Mutating a nanobody against a HIT domain protein

The starting design was a 124-residue nanobody, set with its CDR2 and CDR3 loops against a HIT domain-containing protein from Methanomicrobiales. All structures and binding outcomes here were predicted computationally, not measured.

Target sequence: MLLANDLAYARFDLYPVSPGHLLLIPFRHVASFFEATEAEQAALLSLVHDARRLLDERYAPDGYNIGVNIGAAAGQSVMHLHVHVIPRYVGDMEDPKGGVRGVIPGRRGY

Starting nanobody: QVQLVESGGGSVQAGGSLRLSCAASGSISSFKSLAWFRQAPGKGREGVAVIFIVTRYADAVKGRFTISQDNAKNTLYLQMNSLKPEDTAMYYCAASTEYLPNLRYRYWEEAAYWGQGTQVTVSS

Numbering runs sequentially along each chain, without an antibody scheme. In CDR2, Phe52 lay against target Pro19 and Tyr89, Ile53 against Pro19, and Val54 against Gly91 and Asp92. Arg56 formed a salt bridge with target Asp62, hydrogen-bonded to the backbone of Tyr59 and Ala60, and touched Tyr89.

In CDR3, Tyr99 met target Pro19, and Pro101 rested on Tyr59 and Tyr89. Asn102, Arg104, Arg106 and Tyr107 gathered at the target's helical Glu57 to Tyr59 stretch, with both arginines forming salt bridges to Glu57.

Round 1 combined F52D, R56G and Y107W, and ranked far worse than the start. No reliable pose emerged. The mutations put a charge where Phe52 had met two target rings, removed Arg56's polar network, and enlarged the side chain at target Glu57 and Arg58. Their effects could not be separated.

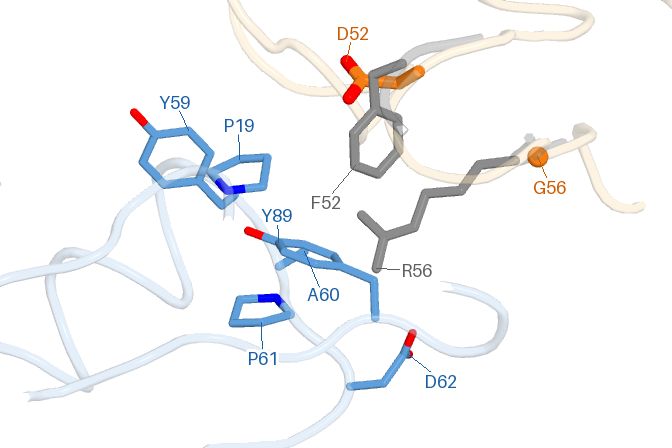
Binder mutations R56G and F52D near target Pro19, Tyr59, Asp62 and Tyr89, with old side chains gray, new ones orange and target residues blue. Only one of the repeated predictions is pictured each time, with dashes for its possible hydrogen bonds; a bond that most other predictions lack is treated as absent in the text.

Round 2 tried I53V, which was strongly disfavored by the calculation. Ile53 had rested on target Pro19, and with valine the complex could not be placed confidently. The missing carbon may have been needed for reach, though that contact hardly explains so large a loss.

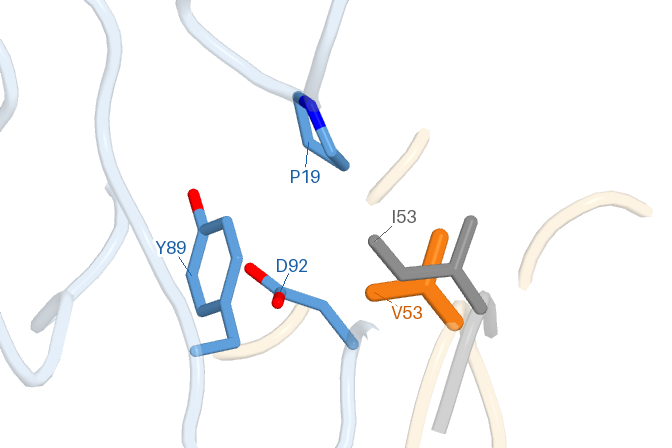
I53V near target Pro19, Tyr89 and Asp92.

Round 3 made Y107F, which ranked better and became the best design so far. The ring stayed against target Glu57 and Arg58 but gave up its hydrogen bond to Glu57, and binder Asn102 lost its bond to the Arg58 backbone. These losses do not explain the gain. Possibly the hydroxyl cost more to strip of water than its bond repaid.

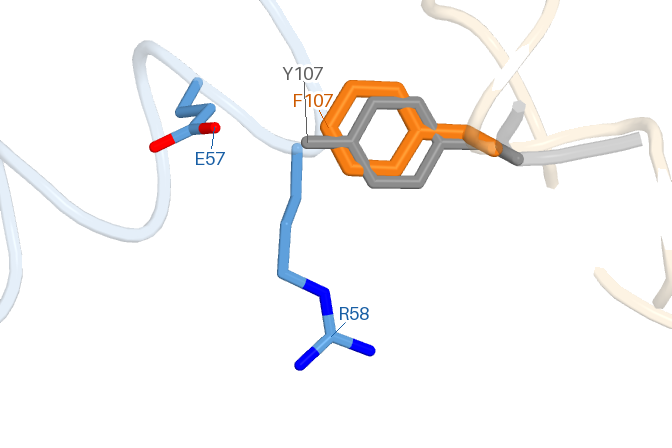
Y107F beside target Glu57 and Arg58.

In round 4, V54G was inferior by the score to the Y107F design. Valine had covered target Gly91 and Asp92, whereas glycine only grazed Val90 and Gly91. Binder Ile53 picked up Asp92, but Phe52 came off Pro19. Removing the side chain probably cost packing and loosened the loop.

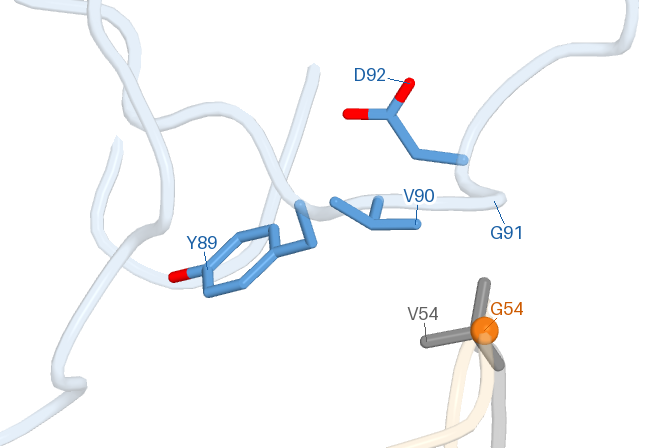
V54G beside the target loop from Tyr89 to Asp92.

Round 5 put V54Q in the same place, and predicted affinity was much lower. The pose became uncertain, suggesting that a long, polar side chain fitted poorly where valine had met target Gly91 and Asp92.

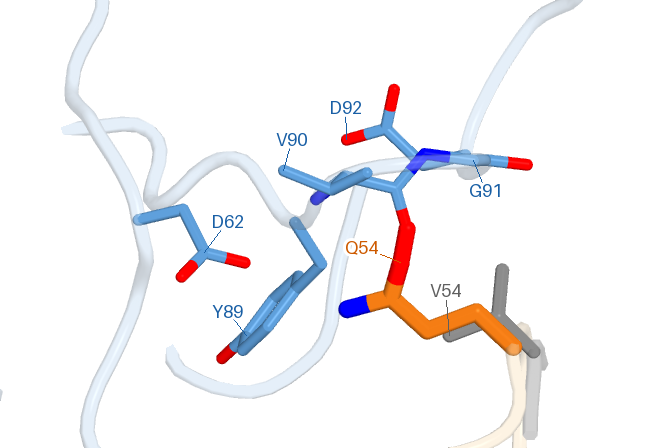
V54Q near target Asp62 and Tyr89 to Asp92.

E110D, in round 6, was predicted to be harmless but no real help, and was not kept. Neither acid made lasting contact with the target, so shortening this CDR3 side chain presumably mattered little.

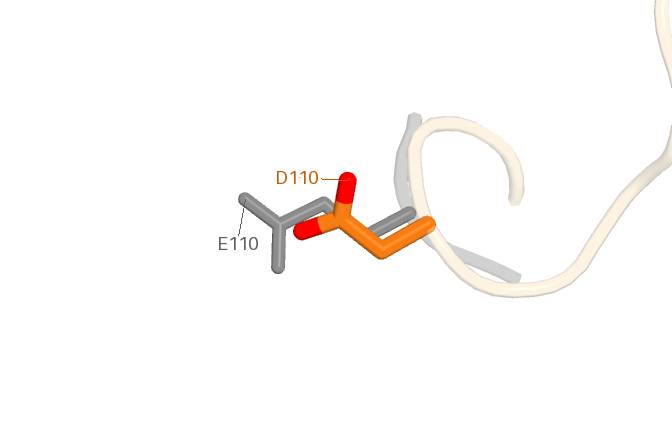
E110D, with no target residue near enough to draw.

Round 7 introduced F107L, which ranked far worse. No dependable pose remained. Leucine is also hydrophobic, so what it lacked was probably the broad, flat face that phenylalanine had laid against target Glu57 and Arg58.

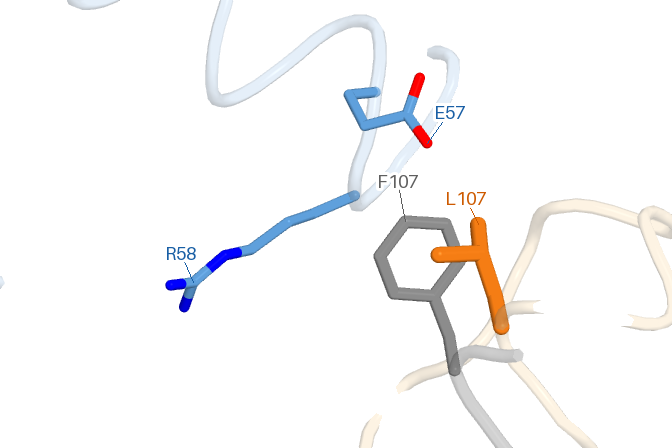
F107L beside target Glu57 and Arg58.

In round 8, Y99G was predicted to be very harmful. The tyrosine had leaned on target Pro19, a common pairing of aromatic and proline rings. Glycine removed that surface and may have made CDR3 more flexible, and the binding mode became uncertain.

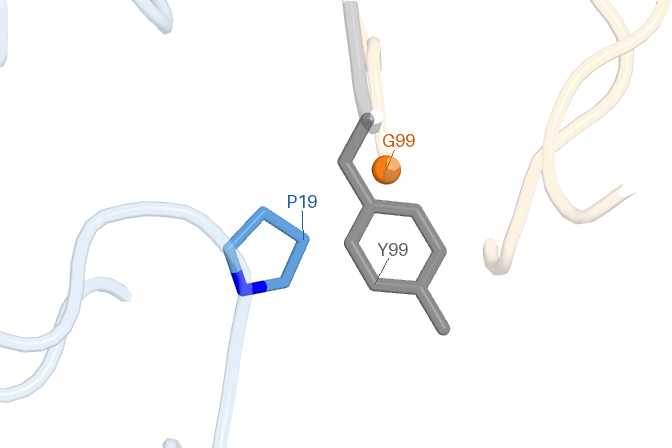
Y99G beside target Pro19.

Round 9 tested P101Y, and the calculation strongly disfavored it. Proline had nestled against target Tyr59 and Tyr89, while the mutant had no convincing pose. Tyrosine may have been too bulky there, and it also lacked proline's restraint on the backbone.

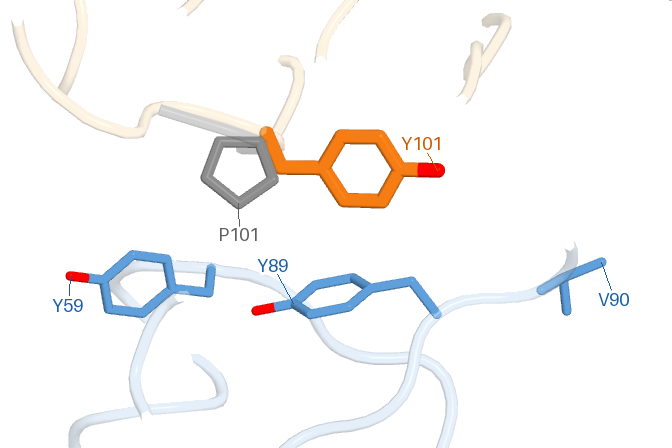
P101Y near target Tyr59, Tyr89 and Val90.

Round 10 brought together I53V, Y99V and F107A, and was far inferior by the score. It shrank two side chains on target Pro19 and one on Glu57 and Arg58, leaving no trustworthy pose. Since I53V alone had ranked far worse earlier, this said little about the other two.

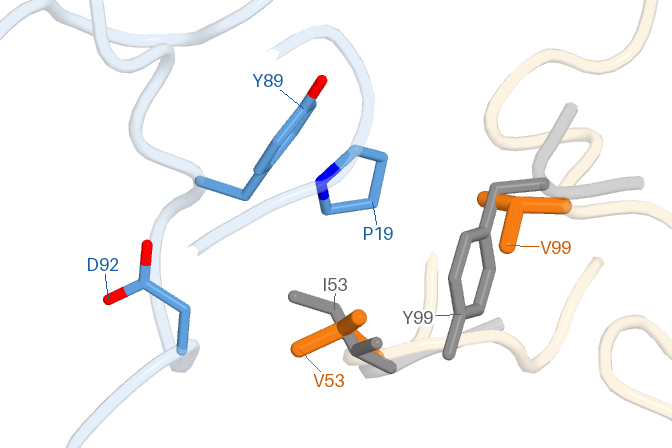
I53V and Y99V near target Pro19, Tyr89 and Asp92.

With F107E in round 11, predicted affinity was much lower. The model could not settle on a complex. Glutamate removed the ring and brought a negative charge toward target Glu57, likely a poor exchange even with Arg58 nearby.

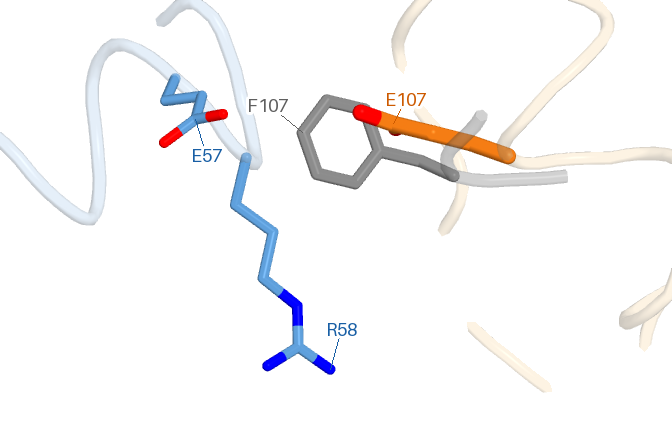
F107E beside target Glu57 and Arg58.

Round 12 made V54A, which was superior by the score and joined Y107F in the best design so far. Alanine kept valine's contact with target Gly91 and released Asp92, while binder Ile53 gained both Ser18 and Asp92. A methyl group seemed small enough to let the loop settle closer, yet preserved packing that glycine had lost.

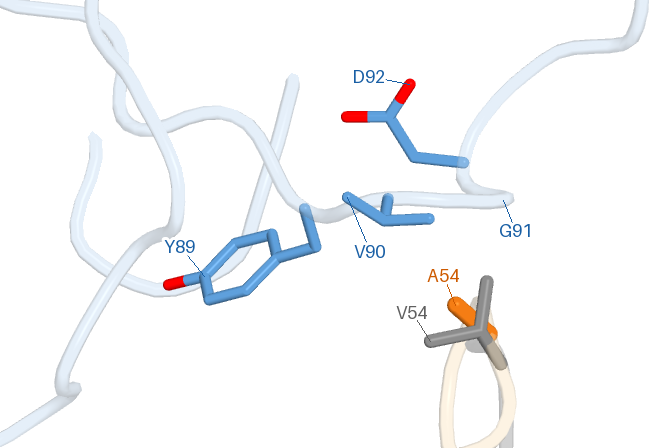
V54A beside target Tyr89 to Asp92.

Round 13 followed with A54N, which ranked far worse than the alanine design. Asparagine traded the Gly91 contact for a hydrogen bond to the backbone of target Val90. Meanwhile binder Phe52 lost Pro19, Ile53 lost Ser18, and Asn102 lost Tyr59. The new bond apparently came at the expense of packing across both loops.

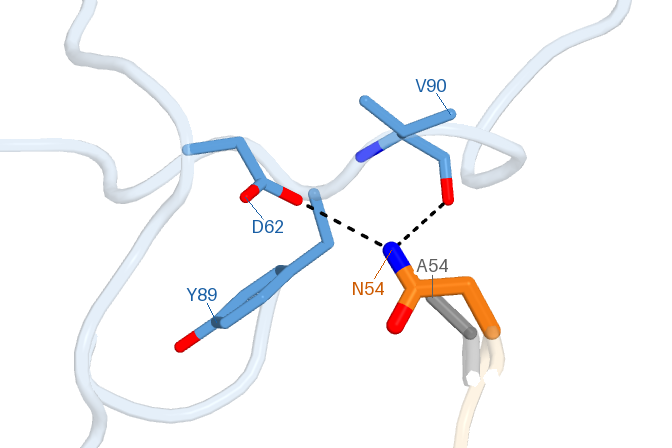
A54N near target Asp62, Tyr89 and Val90, with the old binder laid onto the new pose.

In round 14, F52L was heavily disfavored by the calculation. Phenylalanine had spanned target Pro19 and Tyr89, and with leucine no pose was well supported. A smaller, branched side chain probably could not cover both rings.

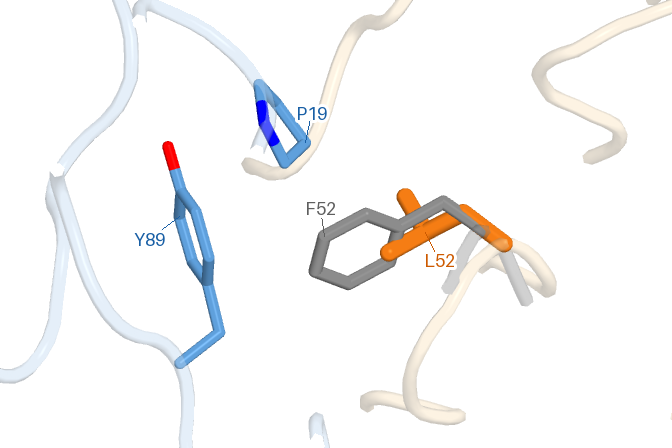
F52L beside target Pro19 and Tyr89.

F107P, in round 15, was predicted to be very harmful. The placement became unreliable. Proline removed the aromatic surface facing target Glu57 and Arg58, and may also have distorted the CDR3 backbone.

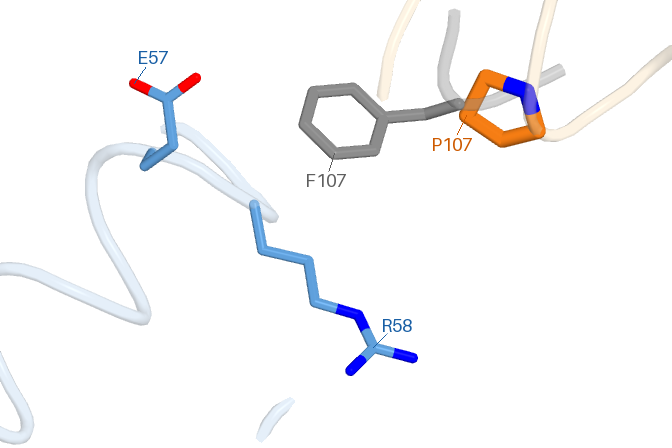
F107P beside target Glu57 and Arg58.

Round 16 combined Y99W, R106K and E110D, and was favored by the calculation, so all three were kept. Where tyrosine had touched only target Pro19, tryptophan spread over Pro16, Ser18 and Pro19, and binder Pro101 also reached Pro19. Lys106 maintained the salt bridge to Glu57, and Asp110 still had no stable target contact. The broader packing was a plausible cause, but neither Y99W nor R106K was tested alone, and E110D had made little difference earlier.

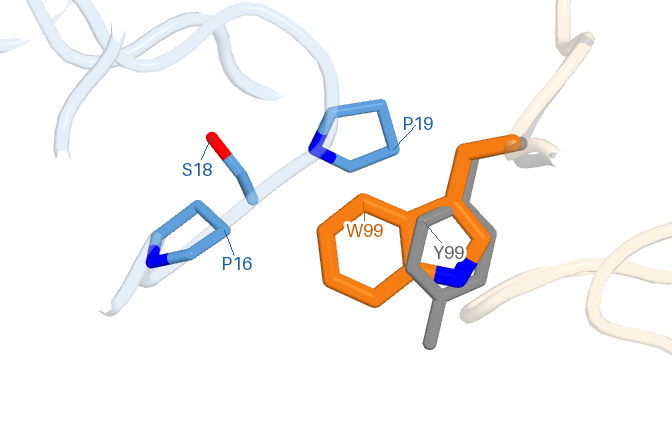
Y99W beside target Pro16, Ser18 and Pro19.

That design was the best overall, carrying V54A, Y99W, R106K, Y107F and E110D. It ranked far better than the start, and its interface was predicted with confidence.

Final nanobody: QVQLVESGGGSVQAGGSLRLSCAASGSISSFKSLAWFRQAPGKGREGVAVIFIATRYADAVKGRFTISQDNAKNTLYLQMNSLKPEDTAMYYCAASTEWLPNLRYKFWEDAAYWGQGTQVTVSS

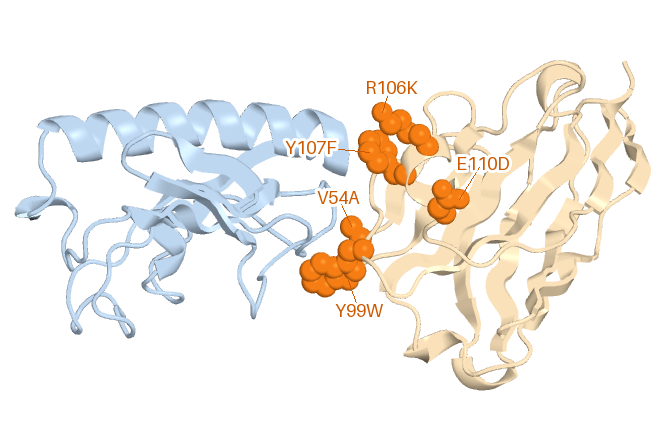
The final complex, with the target pale blue, the binder pale orange and side chains that differ from the start as orange spheres.

For this target, the predictions favor close packing around Pro19 and Tyr89, supplied by the binder's aromatic Phe52, full-length Ile53, compact Pro101 and a large ring at 99, tryptophan in the best design. Against target Gly91, they favor alanine at binder position 54. Against target Glu57 and Arg58, they favor phenylalanine at 107, ahead of tyrosine.

The best model also paired the target's acids with positive charges: binder Arg56 with Asp62, and Arg104 and Lys106 with Glu57. Binder Arg56 and Asn102 added hydrogen bonds to the target backbone, though none of these four positions was mutated alone. The calculations argue against losing the rings at binder positions 52, 99 and 107, shortening Ile53, putting a bulky ring at 101, or placing glycine or an amide side chain at 54, even one that adds a hydrogen bond.